Designing an antibody against a Strongylidae glycosyltransferase 2-like domain-containing protein

Target sequence: MNTSPFILKIYLQSKETSDFPLVAVSIFIAKPIPFVEEMLEAFAKLDYPKKKIVLYIFNSQPFVMNFLSKHGDEYYSKKIVNGVTEIGDREARQEALTFASRFDTDFLFMLDGDVMFTNEKTIQILIEASVNYEL

Starting antibody Fv, numbered sequentially along each chain: VH: QVQLKESGPGLVAPSQSLSITCTVSGFSLTRYFVHWVRQPPGKGLEWLGIIYRDGSKSYDSALMSRLSISKDNSKSQVFLKMNSLQSTDTAMYYCASTLYRPGEVSSYWGQGTLVTVSA VL: DVLMTQTPLSLPVSLGDQASISCRSSQINPYYIDPDSLEWYLQKPGQSPKLLIYKVSDRASGVPDRFSGSGSGTDFTLKISGVEAEDLGVYYCFQEQSGTYTFGGGTQLEIK

The two are predicted to dock like this:
């Protein structure tokens, strides 16, 4: 974890005040890849309020609809594009940015479908990294 | 205190261009989008286009060859330009935004400005 | 572009009745799913439109709970339980698909 005074101040305020900024998270599942269902279940178990997540999913696989039927209404807002043959990867990323631009948030995290969440505080870590470093 | 106000030419001759300015206050154009919408007299609402916080734009497909939307964040102004006006472009023109703030979602519309296209 | 069809075009009701307004979108691309973009607006005579419902079913700030939205896919409904005189006006549905937005044709709510 970064030890910058700026990151430490934000992290302490968030933990103490339960202040969770609204974040946009975009997940791109453009190809058949293994473990997408496990990744989505791990995403749903992240320790961040779902009502503070604006969710965009670019999806080439039908089982993402099962995830949405279980968890979709728990999020602040969602937008799903099924069928990669309708738009390309670059177009999907631009659409995700445009969707996030509808909301009052400073954070947009674009994730490929082959990531795996091993830390339930992943979103908090990404916020800290974004505030301290423009990476 | 959120306000939007349109300022337009009123009367315009056919084949000329329309320019309307939307001045906003109470929110930042670096954070919120603005729609342009028109309403011909006695008819329904027609969406014209949108400009997002990052400056990206989208237009009604039937009108996009004649429309241009731009903004100046520092002046809190959004601009609509429409070329090659016809009498069917006579309408009340609105700018509008919806502020999607958790727990406080509201839409805000200007009062509208009437544009009449007449010879 | 998406075509939004509202029914009925005119809806006469008595005060205190329930009103129901339907909105159906043409969805040319069956793989595009954006159920959270559907909104309902009310335009009272001589006024600018006002947001009532966003995300299909969520009430905007200050909107009474007699207004409820529902629907999925291409079919959406606005219900008004216990219509009051202040509810008079034209109701519009509004949706984004594939980067463009479309209003429905409008439904005029009137007291008979």
């Amino acid at each position: 974890m970064n030890t910058s005074p700026f990151i430490l101040k934000i992290y302490l305020q968030s933990k103490e005040t339960s202040d969770f900024p609204l974040v946009a998270v975009s997940i791109f599942i453009a190809k058949p890849i293994p473990f997408v269902e496990e990744m989505l279940e791990a995403f749903a178990k992240l320790d961040y309020p779902k009502k503070k997540i604006v969710l965009y999913i670019f999806n080439s696989q039908p089982f993402v609809m099962n995830f949405l039927s279980k968890h979709g209404d728990e999020y602040y807002s969602k937008k799903i594009v099924n069928g990669v043959t309708e738009i390309g990867d670059r177009e999907a990323r631009q659409e995700a940015l445009t969707f996030a631009s509808r909301f009052d948030t400073d954070f947009l995290f674009m994730l490929d479908g082959d990531v795996m969440f091993t830390n339930e505080k992943t979103i908090q870590i990404l916020i800290e990294a974004s505030v301290n470093y423009e990476l | 205190q959120v306000q939007l106000k349109e300022s337009g030419p009123g009367l315009v001759a056919p084949s000329q261009s329309l320019s309307i300015t939307c001045t906003v206050s109470g929110f930042s154009l670096t954070r919120y989008f603005v729609h342009w919408v028109r309403q011909p007299p006695g008819k329904g609402l027609e969406w014209l286009g949108i400009i997002y916080r990052d400056g990206s734009k989208s237009y009604d497909s039937a009108l996009m060859s004649r429309l241009s939307i731009s903004k100046d964040n520092s002046k809190s102004q959004v601009f609509l330009k429409m070329n090659s006006l016809q009498s069917t472009d006579t309408a009340m023109y609105y700018c509008a935004s919806t502020l999607y703030r958790p727990g406080e979602v509201s839409s805000y519309w200007g009062q509208g400005t009437l544009v009449t296209v007449s010879a | 572009d998406v075509l939004m069809t509202q029914t009925p075009l005119s809806l006469p009701v008595s005060l205190g009745d329930q009103a129901s307004i339907s909105c159906r979108s043409s969805q040319i691309n069956p793989y595009y799913i954006d159920p959270d973009s559907l909104e309902w607006y009310l335009q009272k005579p001589g006024q600018s439109p006002k947001l009532l419902i966003y995300k299909v079913s969520d009430r905007a700030s200050g909107v009474p709970d007699r207004f409820s939205g529902s629907g999925s896919g291409t079919d959406f409904t606005l219900k008004i339980s216990g219509v009051e005189a202040e509810d008079l006006g034209v109701y519009y549905c509004f949706q984004e698909q594939s980067g463009t937005y479309t209003f429905g044709g409008g439904t005029q709510l009137e007291i008979k």

All structures and outcomes here are computed predictions, and none rests on a binding measurement.

1. What does heavy F33L + S56L + Y100R with light S37A do? Heavy Phe33 packs against target Arg102 and heavy Tyr100 against target Phe103, while the serines only graze the target. Predicted binding is stronger, so this becomes the template, the best design so far. Heavy Leu56 packs on target Thr98. Heavy Arg100 keeps the Phe103 contact and hydrogen-bonds, backbone to backbone, with target Asp104, which also gains a salt bridge from heavy Arg101. These additions may outweigh the looser contact at heavy position 33.

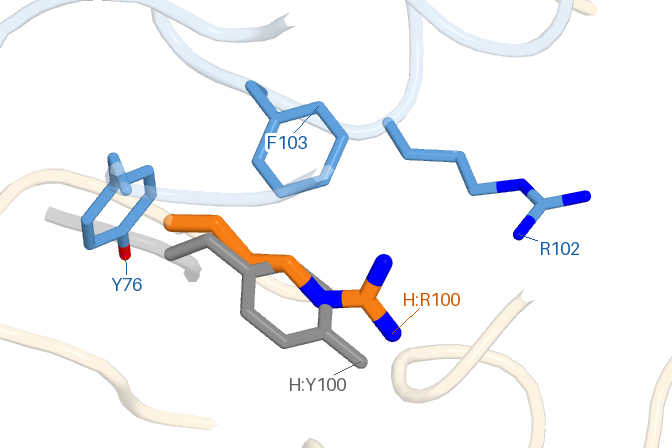
Heavy Y100R near target Tyr76, Arg102 and Phe103, with the old side chain gray, the new one orange and target residues blue. Each close-up shows one of several predicted models, with close polar atoms joined by dashes; the discussion ignores those that don't recur across predictions.

2. How does heavy Y52W + D54P with light Y32H + D36S fare? Heavy Tyr52 lies against target Thr98 and Ser101, and heavy Asp54 brushes target Leu97. Light Tyr32 contacts target Lys79, Val81 and Glu95, and light Asp36 hydrogen-bonds to target Ser77. The result is a large predicted loss. Heavy Trp52 and Pro54 both pack on the target, but light His32 keeps only a hydrogen bond to Glu95, and light Ser36 loses the Ser77 bond. The thinner light-chain contact may be responsible.

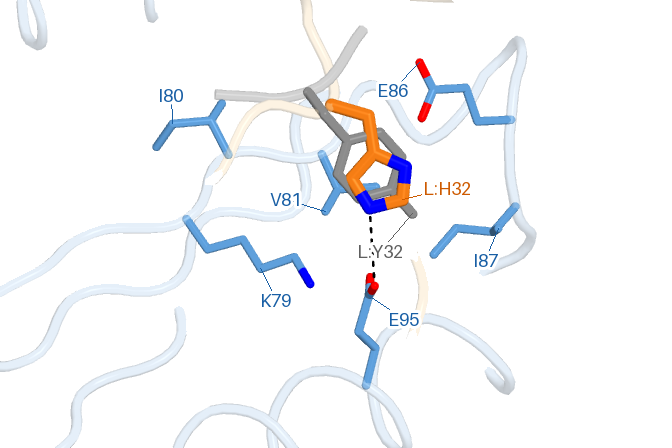
Light Y32H among target Lys79, Ile80, Val81, Glu86, Ile87 and Glu95.

3. What follows from light Y31F + Y32F, which removes both hydroxyls? Light Tyr31 makes a backbone hydrogen bond with target Asn82, and light Tyr32 both packs and hydrogen-bonds at target Glu95. The variant scores far below the template and cannot be placed reliably. Phenylalanine cannot make the side-chain bond to Glu95, which may contribute, though the two mutations are not separated.

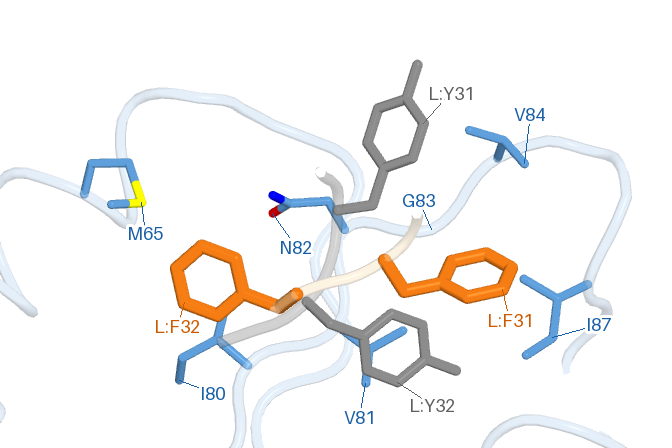
Light Y31F + Y32F near target Met65, Ile80, Val81, Asn82, Gly83, Val84 and Ile87.

4. What about heavy Y52V + R53S + P102A with light Y31E? Heavy Tyr52 and Arg53 meet target Ser101, and Arg53 also bonds to the target Thr105 backbone. Heavy Pro102 rests on target Leu22, Lys52 and Tyr76, and light Tyr31 bonds to target Asn82. The set is predicted to be severely damaging, and the binding mode is uncertain. Shrinking three heavy-chain side chains at once plausibly removes too much contact surface.

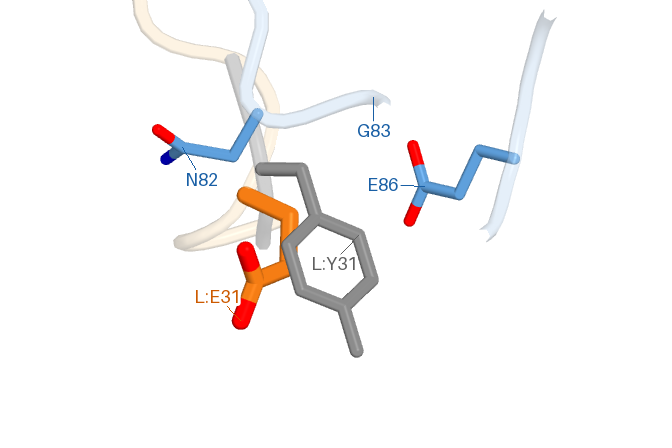
Light Y31E beside target Asn82, Gly83 and Glu86.

5. Where does heavy Y52P + L56V with light I33V + E96N lead? Heavy Tyr52 and Leu56 cover target Thr98, light Ile33 packs on target Met65 and Ile80, and light Glu96 forms salt bridges with target Lys79 and Arg102. Predicted binding is much weaker, with no trustworthy model of the complex. Neutral asparagine cannot form those salt bridges, and proline may distort the heavy-chain loop.

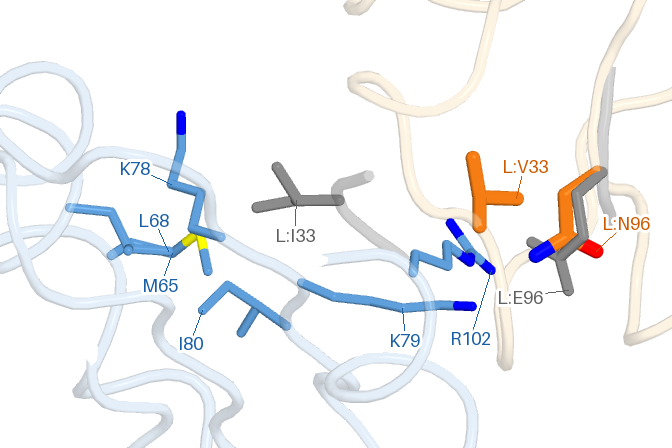
Light I33V + E96N, laid onto the earlier design's pose, near target Met65, Leu68, Lys78, Lys79, Ile80 and Arg102.

6. What happens with heavy Y32Q and light D34N? Heavy Tyr32 packs against and hydrogen-bonds to target Asp104, while light Asp34 pairs with target Lys79 and Arg102. The combination is predicted to diminish binding. Heavy Gln32 hardly reaches Asp104, and light Asn34 still touches Lys79 but forms no salt bridges. Either the missing ring or the missing charge could explain the loss.

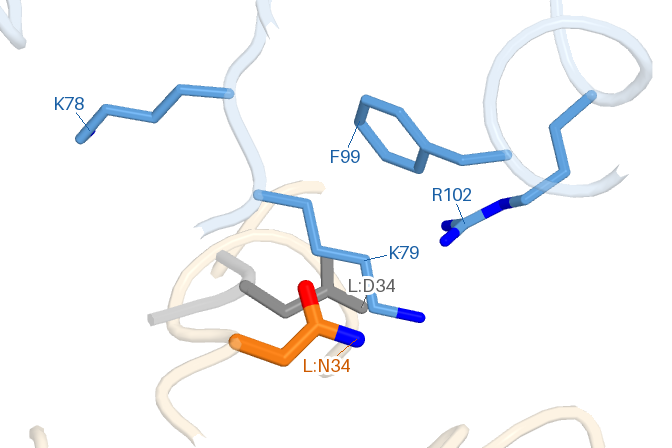
Light D34N near target Lys78, Lys79, Phe99 and Arg102.

7. How does heavy R31H + Y32S compare? Heavy Arg31 forms salt bridges with target Asp104 and Asp106, and heavy Tyr32 also holds Asp104. This pair scores far below the template, without a dependable placement. Histidine is mostly neutral and serine is short, so both probably serve this acidic loop poorly.

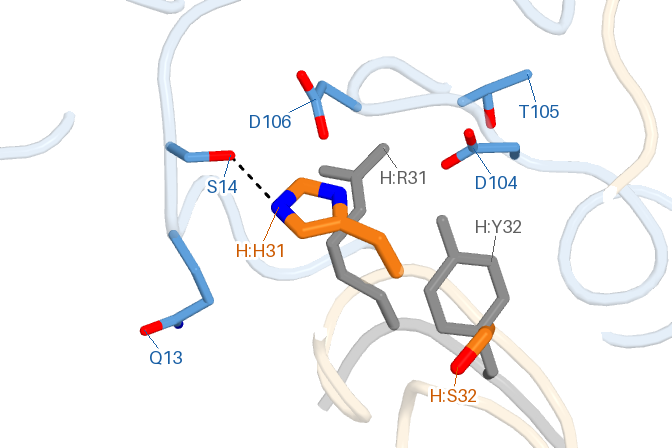
Heavy R31H + Y32S near target Gln13, Ser14, Asp104, Thr105 and Asp106.

8. What is the effect of heavy Y52S + L99I? Heavy Tyr52 packs on target Thr98 and Ser101, whereas heavy Leu99 has no lasting target contact. There is a predicted gain, and this becomes the template. Heavy Ser52 makes only glancing contact and heavy Leu56 leaves Thr98, but heavy Ile99 now packs on target Asp104, heavy Leu33 on Ser101, and heavy Asp54 hydrogen-bonds to target Tyr11. These contacts may compensate for the lost ring.

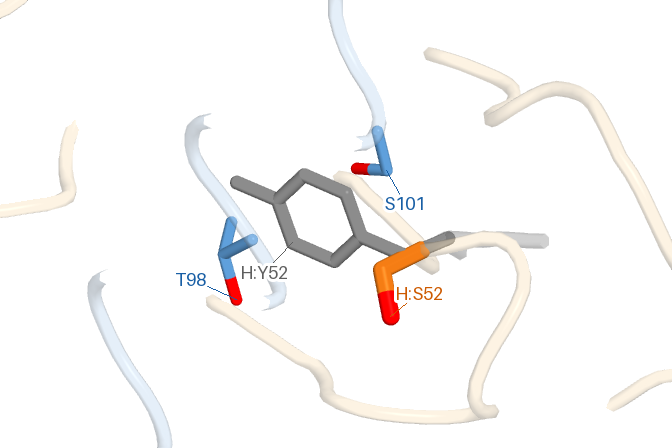
Heavy Y52S beside target Thr98 and Ser101.

9. What comes of heavy L33Y + R53V + R101W with light D36Y? Heavy Leu33 packs on target Ser101 and Arg102, heavy Arg53 bonds to target Thr105, heavy Arg101 pairs with target Asp104, and light Asp36 bonds to target Ser77 and Lys78. The mutations are predicted to diminish binding sharply, leaving the antibody's position unresolved. Trading three charged hydrogen-bonding residues for greasier ones probably suits this polar surface badly.

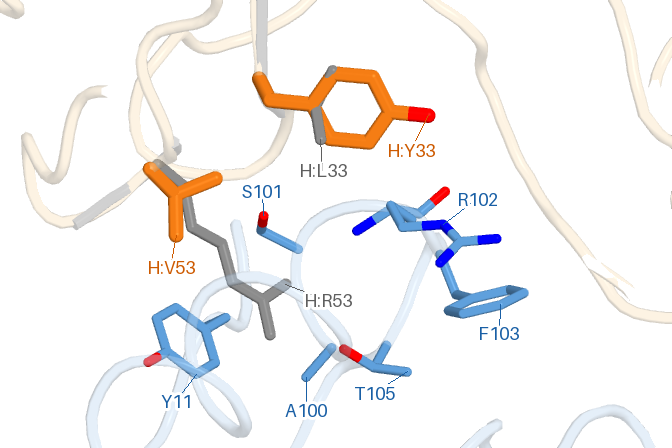
Heavy L33Y + R53V, laid onto the earlier design's pose, near target Tyr11, Ala100, Ser101, Arg102, Phe103 and Thr105.

10. How does heavy S52Y + G55D + S58D with light I33T turn out? Heavy Ser52 skims target Thr98 and Ser101, and heavy Gly55 and Ser58 make no steady contact. Light Ile33 packs on target Met65 and bonds to the target Ile80 backbone. The set is predicted to be advantageous and becomes the template. Heavy Tyr52 regains its packing and heavy Leu56 returns to Thr98, a possible source of the gain. Light Thr33 only brushes Met65, and contacts reveal no role for the new aspartates.

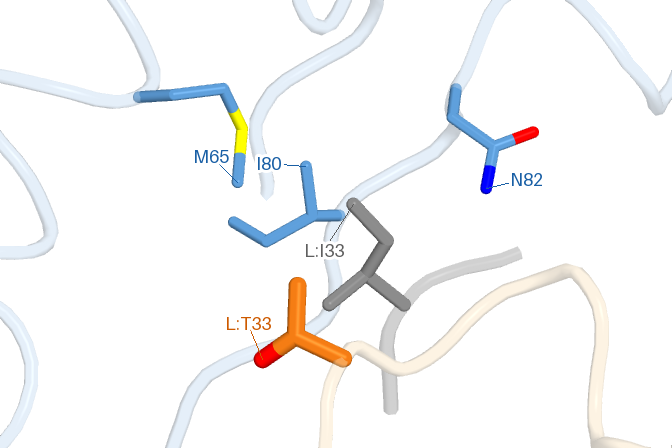
Light I33T near target Met65, Ile80 and Asn82.

11. What do heavy Y52A and light E96D do together? Heavy Tyr52 spans target Thr98 and Ser101, and light Glu96 pairs with target Lys79 and Arg102. Predicted binding is far weaker. Light Asp96 keeps the salt bridges, but heavy Ala52 packs only on Thr98, which heavy Leu56 leaves, and heavy Arg31 loses a bond to the target Tyr11 backbone. Lost packing may contribute, but small serine at heavy position 52 was part of a gain in round 8, so size alone is no explanation.

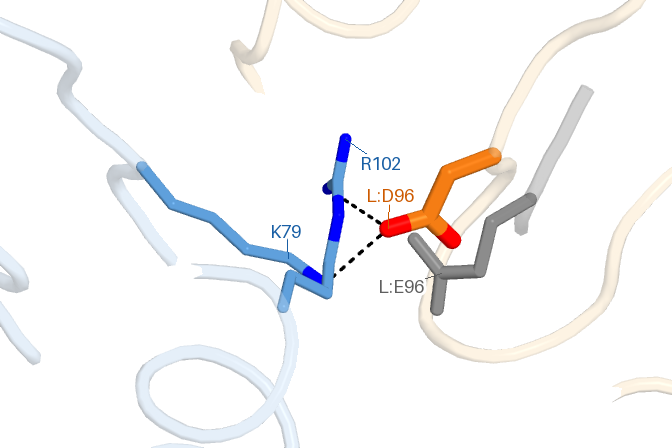
Light E96D beside target Lys79 and Arg102.

12. Does heavy S28D + R100K alter the picture? Heavy Ser28 grazes target Gln13, while heavy Arg100 packs on target Phe103 and bonds to the backbones of target Arg102 and Asp104. The pair is predicted to be tolerated, scoring about level, and the template stays. Heavy Asp28 remains peripheral. Heavy Lys100 loses the Arg102 bond and sits near that like charge, but keeps the other contacts, which apparently suffice.

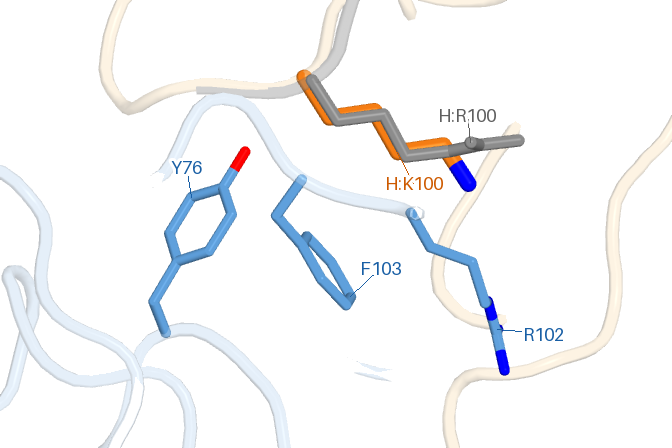
Heavy R100K near target Tyr76, Arg102 and Phe103.

13. What results from heavy R31D + R53T + D54L + L56Y? Heavy Arg31 pairs with target Asp104 and Asp106, heavy Arg53 and Asp54 contact target Tyr11, and heavy Leu56 lies on target Gln94, Leu97 and Thr98. A large predicted loss follows, with no convincing docked structure. Heavy Asp31 would probably repel the acidic loop, although any of the mutations could contribute.

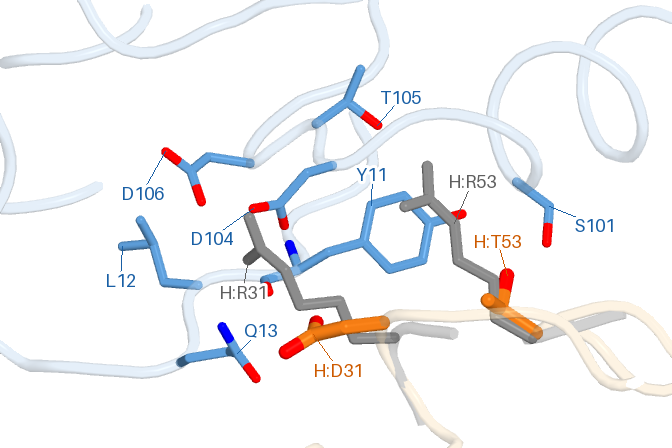
Heavy R31D + R53T, laid onto the earlier design's pose, near target Tyr11, Leu12, Gln13, Ser101, Asp104, Thr105 and Asp106.

14. How does heavy R53K with light Y101D perform? Heavy Arg53 packs on target Tyr11 and Ser101 and hydrogen-bonds to Ser101 and target Thr105, while light Tyr101 just reaches target Arg102. The variant scores below the template. Light Asp101 gains a salt bridge with Arg102, but heavy Lys53 keeps only the Ser101 packing, and heavy Arg31 and Asp54 lose Tyr11. Arginine's broad, hydrogen-bonding tip seems to matter here beyond its charge.

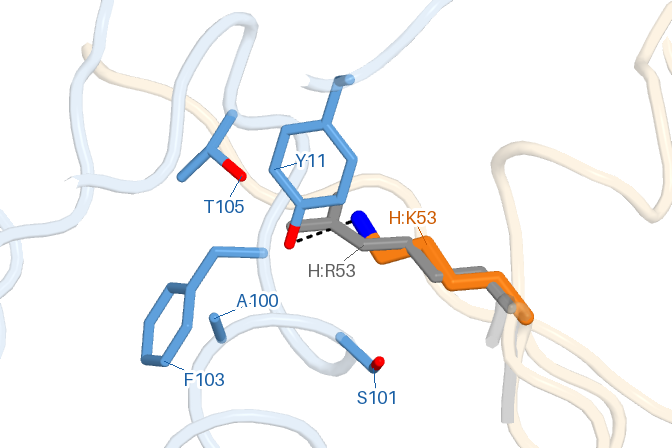
Heavy R53K near target Tyr11, Ala100, Ser101, Phe103 and Thr105.

The best design comes from round 10 and scores far above the start, with a confidently modelled interface. It carries heavy F33L + G55D + S56L + S58D + L99I + Y100R and light I33T + S37A.

Final sequence: VH: QVQLKESGPGLVAPSQSLSITCTVSGFSLTRYLVHWVRQPPGKGLEWLGIIYRDDLKDYDSALMSRLSISKDNSKSQVFLKMNSLQSTDTAMYYCASTIRRPGEVSSYWGQGTLVTVSA VL: DVLMTQTPLSLPVSLGDQASISCRSSQINPYYTDPDALEWYLQKPGQSPKLLIYKVSDRASGVPDRFSGSGSGTDFTLKISGVEAEDLGVYYCFQEQSGTYTFGGGTQLEIK

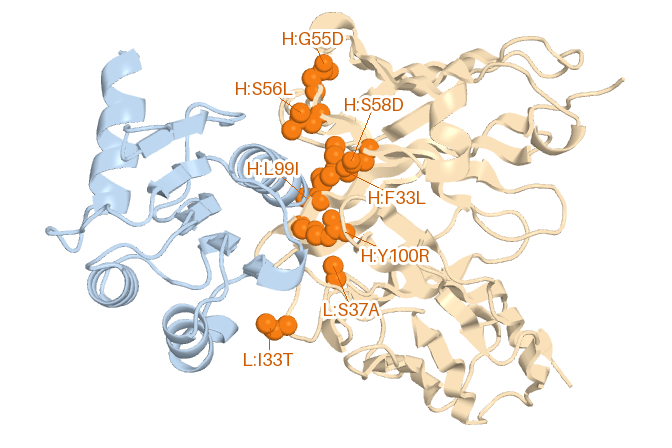
The final complex, with the target pale blue, the antibody pale orange and side chains that differ from the start as orange spheres.

What does this target want? The predictions favor positive charge at heavy Arg31 and Arg101, facing the target's Asp104–Asp106 loop, with heavy Tyr32 and Ile99 packed against Asp104. They favor arginine at heavy position 53 for hydrogen bonds to target Thr105, and heavy Asp54 beside target Tyr11. Heavy position 100 appears to accept arginine or lysine over target Phe103.

The target helix from Gln94 to Arg102 suits packing by heavy Leu33, Tyr52 and Leu56, while heavy Pro102 fits against target Leu22, Lys52 and Tyr76. On the light chain, the predictions favor Tyr32 against target Lys79, acidic Glu96 facing target Lys79 and Arg102, and Lys55 bonding to the target Tyr76 backbone.

They disfavor replacing heavy Arg31 or Arg53, shrinking heavy Tyr32, removing the hydroxyls of light Tyr31 and Tyr32 together, and neutralizing light Asp34, Asp36 or Glu96. Because every round combines mutations, these preferences remain inferences about individual positions.